# Reading a minibinder interface on a Spirosoma DUF4286 protein

A phenylalanine, flanked by serines on a β-strand, marked the binding site on the target, a DUF4286 family protein from Spirosoma. Beside that strand ran a helical surface dotted with aspartates. All structures and outcomes described here were computed, and none was measured in an experiment.

Target sequence: MILYNTTYTFDSASQHEWLYWIRSEHIPAVMNTGLPLNHRLLRLVSDVGQQGVVVSFQLDFANMADYQLFSDTYTDVLHDRMQFRFAGKLASFSTVLEEI

Starting minibinder, 78 residues: MKVQIIVKRDRAKVLIRPSESEQRDAERIGAALYRRFPGGALEVAPGKVKFMFDARNEREVKRFLKENGVKEIEIIRQ

Folding the sequences together gives this model.
Amino acid sequence: MILYNTTYTFDSASQHEWLYWIRSEHIPAVMNTGLPLNHRLLRLVSDVGQQGVVVSFQLDFANMADYQLFSDTYTDVLHDRMQFRFAGKLASFSTVLEEI
Amino acid sequence: MKVQIIVKRDRAKVLIRPSESEQRDAERIGAALYRRFPGGALEVAPGKVKFMFDARNEREVKRFLKENGVKEIEIIRQ
């Protein structure tokens, strides 16, 4: 099991628009690729010195090969669409975790 | 370590496909880019470090990479 985690950071003023967009456009586009097994959307509730809103968007993949195909085929286009919509308003950091 | 800057209209990305021995250095460079250029999108994975950014910052990103020890930079325009 491979977990692809993306942490998004954005101003609180963008929260409603971003949540609407990610649920209505991004998540459907991601899941329609057929590669992720499931998704989760989580908000950081603690204040640890971060600026604005922090959200974790998580995708489970069956194996590394499925993640690599997803990353190589779709992530650029998906990230470009998000960056076009929210330019200058959000940052993201994506990592890959393996279940041990 | 070879680093590509790929520029398409108003978007750009730094792409590094590091060897196993280069992986830690590539990760450090990616993290430094993320801190230095706010609003970017960083992806860190085995064999790939990718940082997407606003193409207006191309020259400054290239300079930053050189300052951080990157000796070979290929620019690809699309």

At the start, the binder's third strand paired with the target strand around that phenylalanine, F93, while its fourth strand faced the helical surface. Each variant was built from, and compared with, the best design so far, called the parent. Substitutions always refer to the binder.

## 1. R11H/R17F

R11, on the binder's second strand, only grazed target D80 and Q83, and loop residue R17 had no lasting contact. Replacing them with histidine and phenylalanine was predicted to diminish binding. H11 rested against target Q83 and F17 found no steady partner, so the contacts offered no clear explanation.

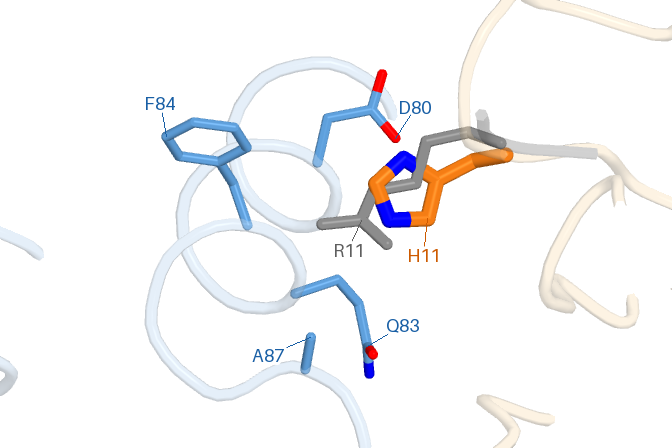
R11H near target D80 and Q83, with the old side chain in gray, the new one in orange and target residues in blue. Only one of the repeated predictions is pictured each time, with dashes for its possible hydrogen bonds; a bond that most other predictions lack is treated as absent in the text.

## 2. K13E/K50E

Binder K13 and K50, on the second and fourth strands, formed salt bridges with target D76, and K50 also hydrogen-bonded to target T75. Predicted binding diminished when both became glutamate. Each now placed a negative charge near D76, probably turning attraction into repulsion, although their separate costs remained unknown.

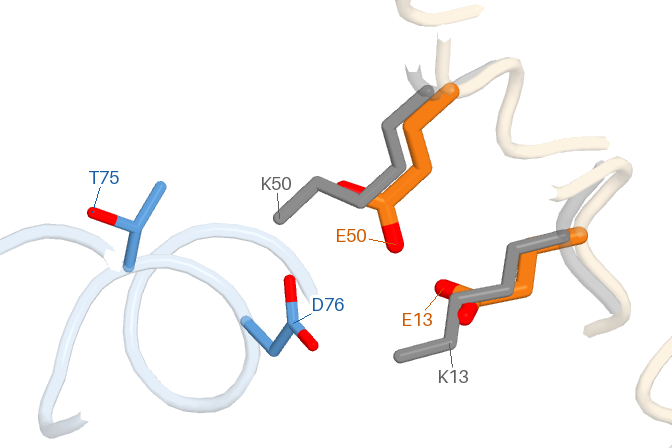
K13E and K50E beside target T75 and D76.

## 3. E43I

Isoleucine replaced third-strand E43, which had hydrogen-bonded to target Y67 and S71 and lain against Y4 and S94. This was predicted to diminish binding greatly. I43 retained only the S94 contact, and binder K50 lost its bond to target T75. A hydrocarbon side chain cannot accept hydrogen bonds, which likely explained the penalty.

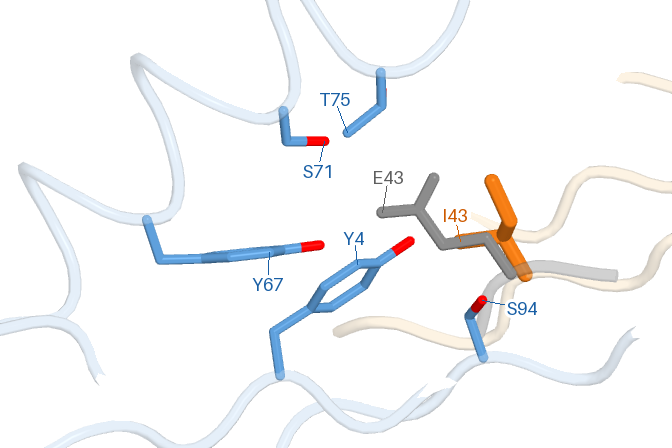
E43I among target Y4, Y67, S71 and S94.

## 4. R11Y/A45S

Tyrosine replaced the lightly engaged R11, and serine replaced third-strand A45, which sat against target Y67 and V96. Binding diminished sharply in the prediction.

Y11 hydrogen-bonded to target D80, which also gained a salt bridge from binder K8, while S45 kept Y67 but lost V96. Binder V44, K48 and K50 lost their links to target F93, D72 and T75, respectively. Such scattered losses suggested a shifted binder, without showing which substitution moved it.

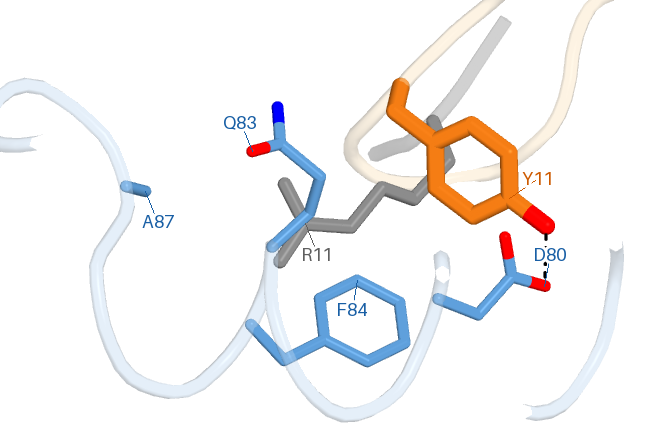
R11Y near target D80, Q83 and F84.

## 5. A41E/E43D

On the third strand, A41, which just brushed target S92, became glutamate, and E43, the partner of target Y67 and S71, was shortened to aspartate. The pair was predicted to diminish binding.

E41 gained hydrogen bonds to target Q83 and S92, but D43 bonded to target Y4 in place of Y67 and S71. Binder K48 and K50 lost hydrogen bonds too. Aspartate may have had the charge for this position without the reach.

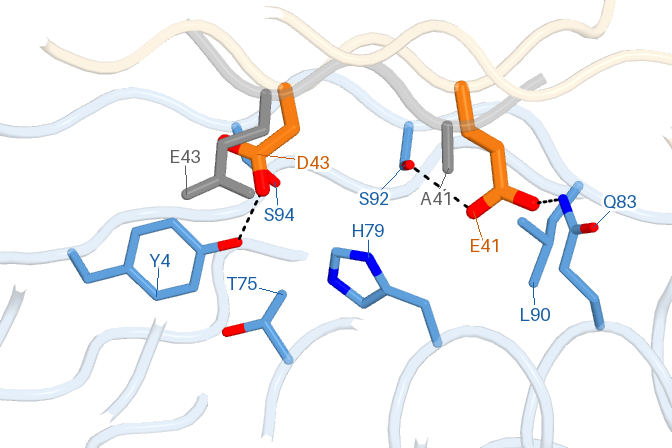
A41E and E43D with target Y4, Q83, S92 and S94.

## 6. D10N/L42P

Loop residue D10, with no steady partner, became asparagine. Proline replaced L42, which touched target F93 and made backbone hydrogen bonds to S92 and S94. Predicted binding was essentially unchanged, and the parent stayed.

Proline lacks a backbone NH, and the S92 bond disappeared, as did that of binder G40. New contacts from binder R17 to target D72 and binder P46 to target M64 may have compensated.

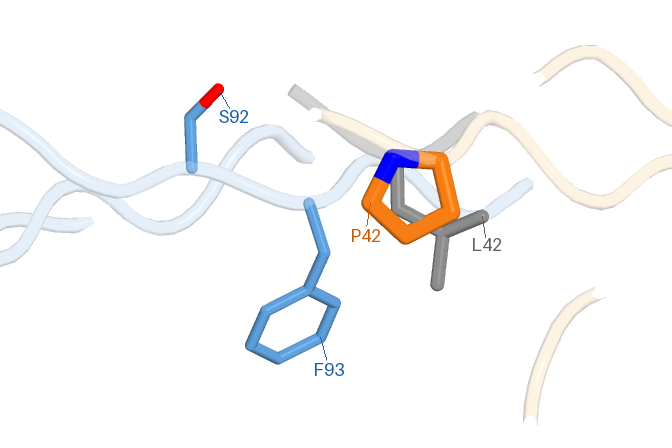
L42P beside target S92 and F93.

## 7. K50H

Histidine took the place of K50, the partner of target T75 and D76. The substitution was predicted to diminish binding. H50 scarcely reached D76 and made neither the hydrogen bond nor the salt bridge, plausibly because histidine is shorter than lysine and mostly uncharged at neutral pH.

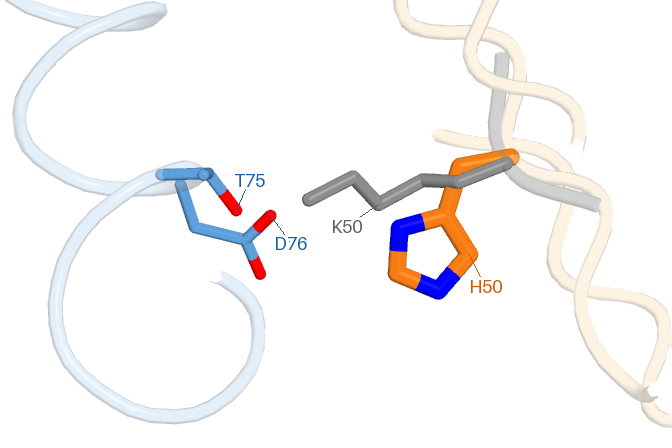
K50H beside target T75 and D76.

## 8. R11Y/V44Y

Tyrosines replaced R11, at the fringe of target D80 and Q83, and third-strand V44, which touched target F93 and paired with the S94 backbone. The prediction showed little change in binding, so neither was kept. Y11 leaned on D80 and Y44 preserved valine's contacts, though binder Y34 lost touch with F93. Position 44 apparently had room for a larger side chain.

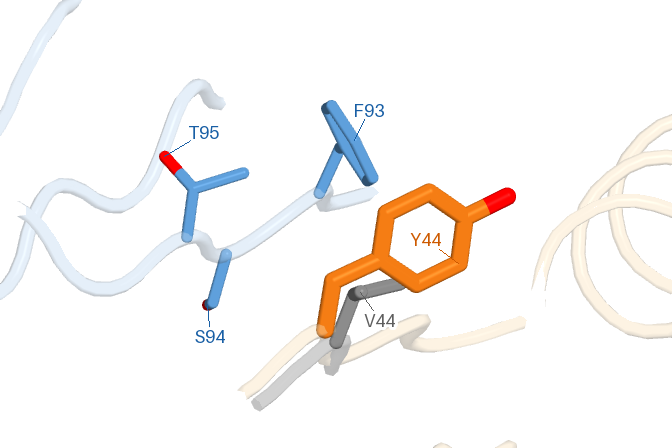
V44Y with target F93, S94 and T95.

## 9. Y34F/V44I

Y34, in the binder's first helix, lay over target A91, S92 and F93. It lost its hydroxyl, while V44, also against F93, grew to isoleucine. Together they were predicted to boost binding, and this variant became the parent.

Both residues kept the same partners. A more hydrophobic, snugger cover for F93 was a plausible reason, but neither substitution could be credited alone.

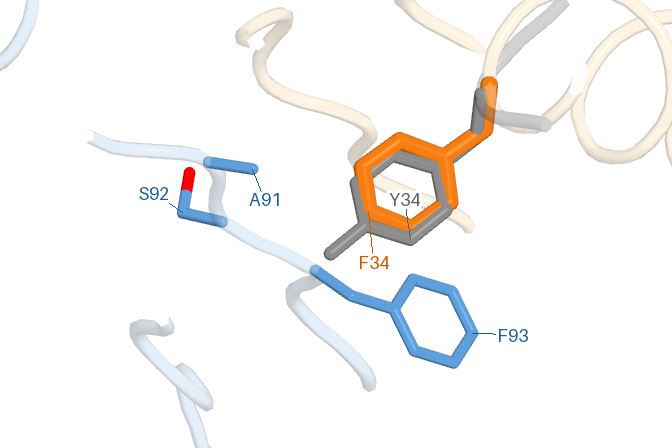
Y34F with target A91, S92 and F93.

## 10. E43F

E43, still hydrogen-bonded to target Y67 and S71, was changed to phenylalanine. Predicted binding diminished steeply. The ring touched target Y4 and S94, but binder A45 parted from target Y67, and binder K48 from target S71 and D72. As with isoleucine, nonpolar bulk seemed a poor replacement for a carboxylate among hydroxyl groups.

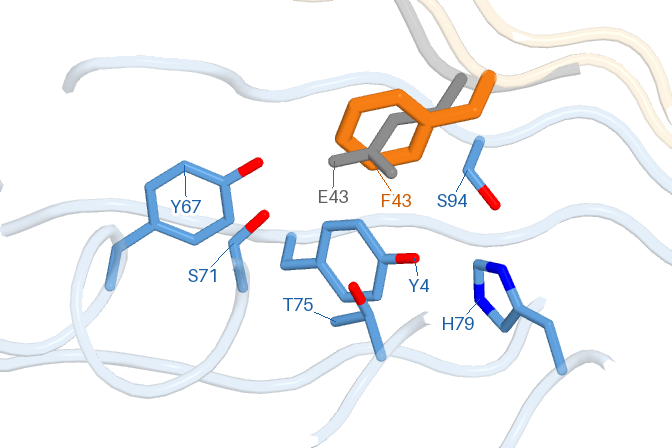
E43F among target Y4, Y67, S71 and S94.

## 11. K48E

Fourth-strand K48 had a hydrogen bond to target S71 and a salt bridge with D72. Reversing its charge was predicted to diminish binding. E48 lost those interactions and sat close to D72, where repulsion probably added to the cost. Contacts gained elsewhere, with target Y4 and M64, did not make up for it.

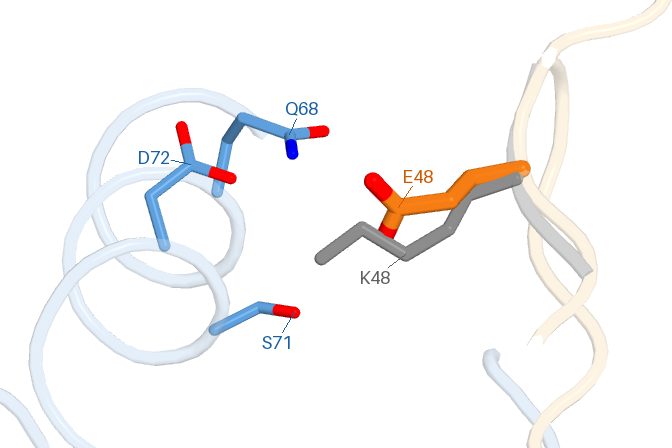
K48E near target Q68, S71 and D72.

## 12. I44A

I44, which pressed against target F93, was trimmed to alanine. Binding was predicted to diminish. The backbone bond to target S94 survived but the F93 contact vanished, suggesting that strand pairing here needed support from a side chain long enough to meet the ring.

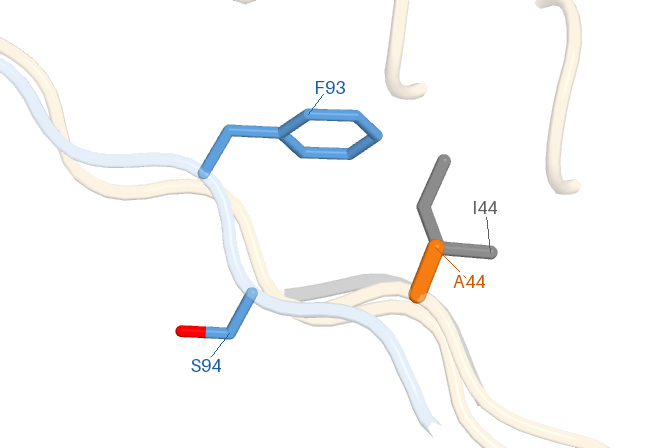
I44A beside target F93 and S94.

## 13. R11Y/A45L

In this parent, R11 touched target Q83 and A45 touched target Y67. Changing them to tyrosine and leucine was predicted to diminish binding severely.

Y11 bonded to target D80 and L45 reached target Y67 and V96, yet binder E43 and K48 lost target S71, and K48 also lost D72. Because R11Y had been tolerated in variant 8, suspicion fell on position 45, where anything larger than alanine may have displaced its neighbors. That position was never changed alone, however.

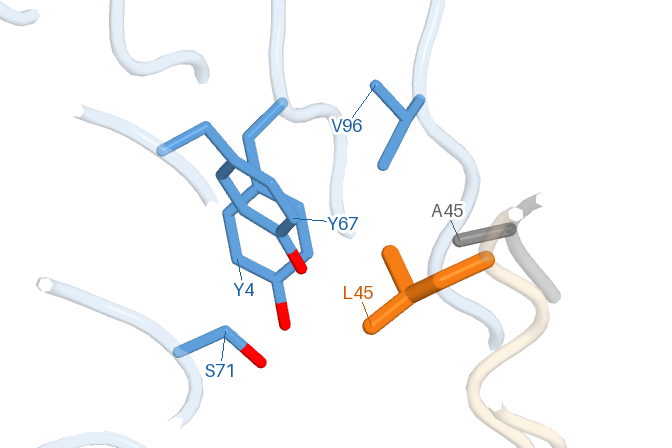
A45L among target Y4, Y67, S71 and V96.

## 14. F34I

Isoleucine replaced F34, whose ring spanned target A91, S92 and F93. This diminished predicted binding. I34 made only a glancing contact with S92, so the shorter, branched side chain apparently could not cross from the helix to the target strand as tyrosine and phenylalanine had.

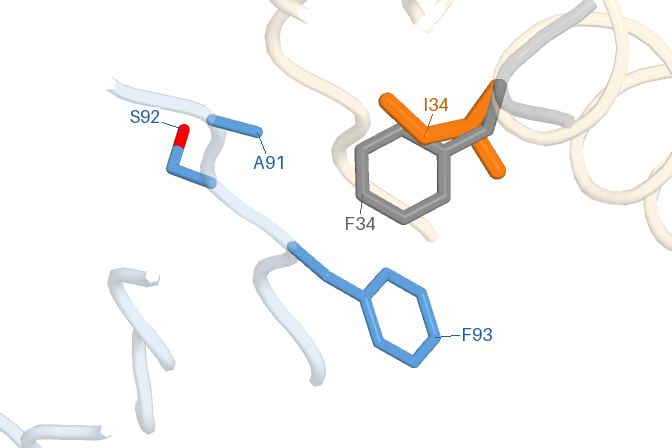
F34I with target A91, S92 and F93.

## 15. L42M/I44V

L42 and I44 both paired with the target strand and touched its F93. The first became methionine and the second returned to valine, a combination predicted to diminish binding. All their contacts persisted, leaving the result unexplained, although a subtly poorer fit around F93 was possible.

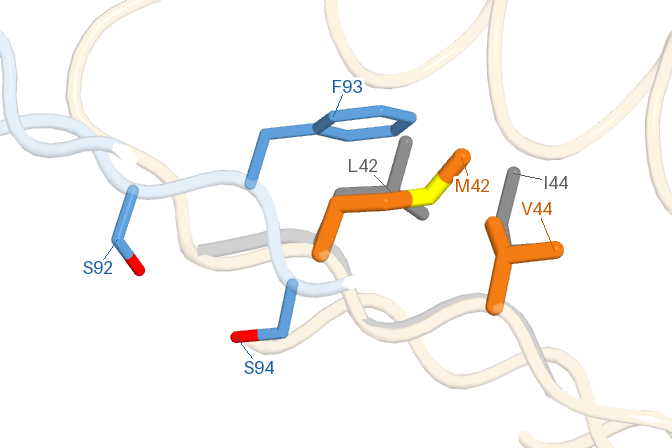
L42M and I44V along target S92, F93 and S94.

## 16. G39W/M52Y

Tryptophan replaced loop residue G39, which skimmed target Q83, L90 and A91, and tyrosine replaced fourth-strand M52, which lay against target D76 and H79. The pair boosted predicted binding and was carried forward.

W39 settled against the target loop at G88, K89 and L90. Y52 kept methionine's contacts and added a hydrogen bond to D76. The extra buried surface, the new bond or both could have been responsible.

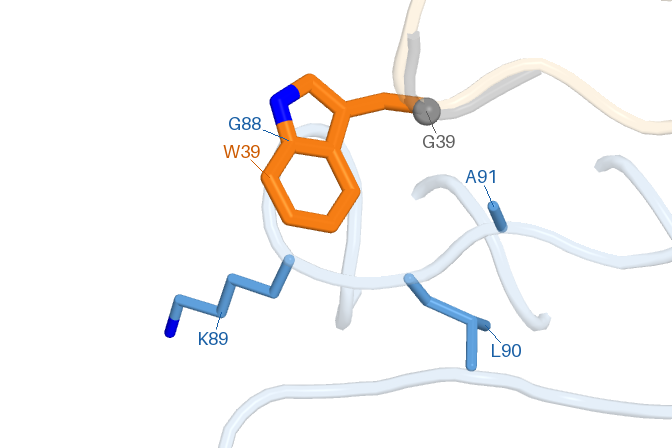
G39W with target G88, K89, L90 and A91.

## 17. D10E/K48R

Both substitutions preserved charge, one at the unengaged D10 and the other at K48, the partner of target S71 and D72. Predicted binding held about level, and the parent was retained. E10 stayed free and R48 reproduced lysine's interactions, suggesting that either long, positive side chain suited this position.

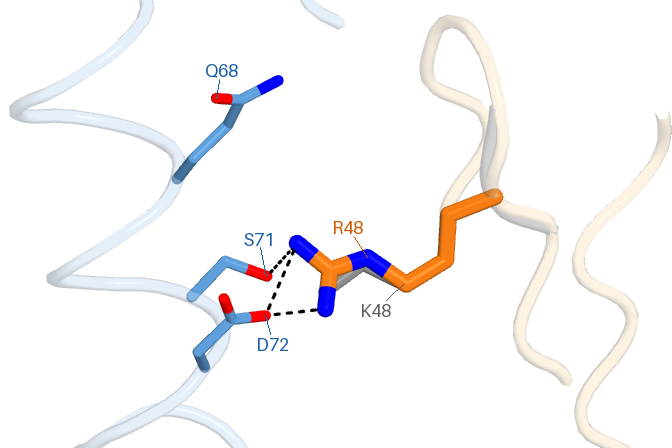
K48R near target Q68, S71 and D72.

## 18. Y52E

Glutamate replaced Y52, which had bonded to target D76 and rested against H79. The change was predicted to diminish binding. E52 hydrogen-bonded to H79 and touched target Q83, but lay near target D80, which lost the salt bridge it had with binder R11 in the parent. Losing the ring and adding charge to an acidic surface probably both mattered.

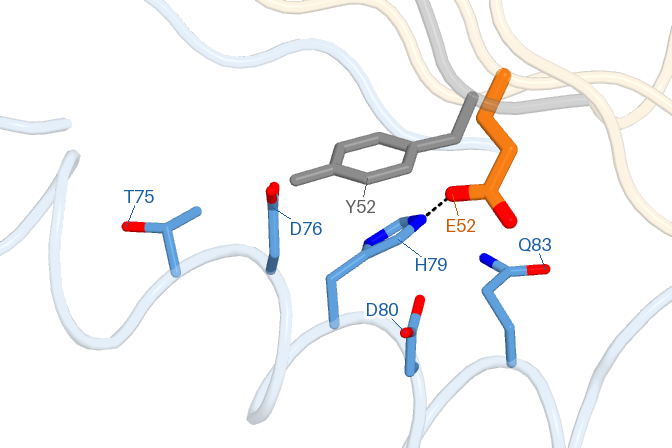
Y52E among target D76, H79, D80 and Q83.

## 19. L42V

L42, against target F93 and backbone-bonded to S92 and S94, was shortened to valine. This was predicted to boost binding, and the substitution was kept.

V42 had the same partners, while binder R11 gained a contact with target Q83. The contacts did little to explain the gain, though compact valine may have fitted better beside F93.

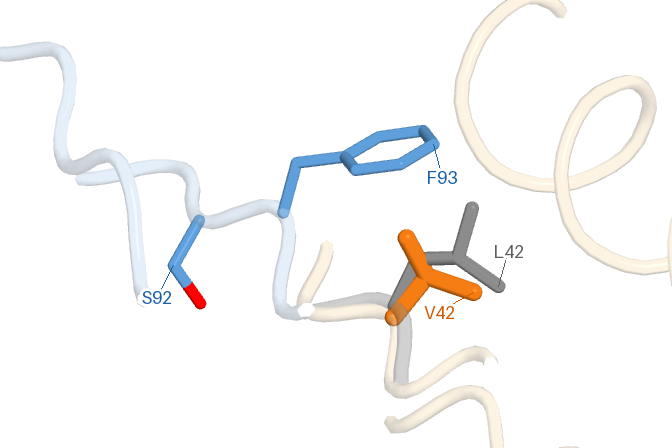
L42V beside target S92 and F93.

## What the predictions favored

The best design was variant 19, carrying Y34F/G39W/L42V/V44I/M52Y. These substitutions together were predicted to boost binding greatly over the start, and the interface was modelled with confidence.

Final sequence: MKVQIIVKRDRAKVLIRPSESEQRDAERIGAALFRRFPWGAVEIAPGKVKFYFDARNEREVKRFLKENGVKEIEIIRQ

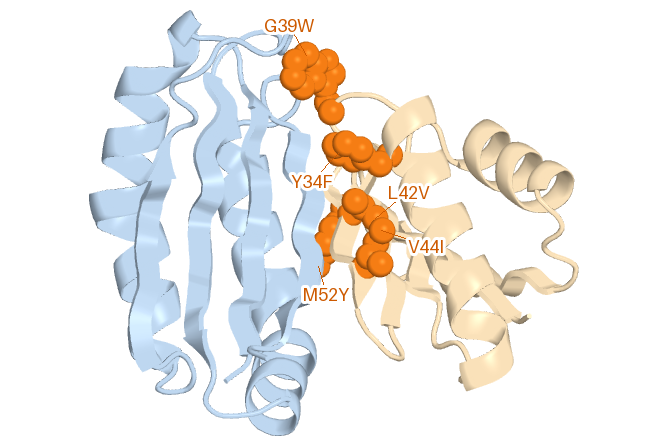
The final complex, with the target in pale blue, the binder in pale orange and side chains that differ from the start as orange spheres.

The predictions favored a binder strand paired with target S92 and S94, with hydrophobic side chains gathered around F93. On the binder, that meant an aromatic ring at 34, valine at 42 and a residue larger than alanine, such as isoleucine, at 44. Binder W39 and Y52 were favored as a pair, meeting the target's G88–L90 loop and its D76 and H79, respectively.

On the helical side, they favored binder glutamate at 43 to reach target Y67 and S71, probably with a small alanine at 45. Target D72 and D76 were best matched by long, positive binder side chains: lysine or arginine at 48, lysine at 50 and, less certainly, lysine at 13. The changes to avoid were nonpolar residues at 43, shortened side chains at 34 or 44, and negative charges facing the target's aspartates.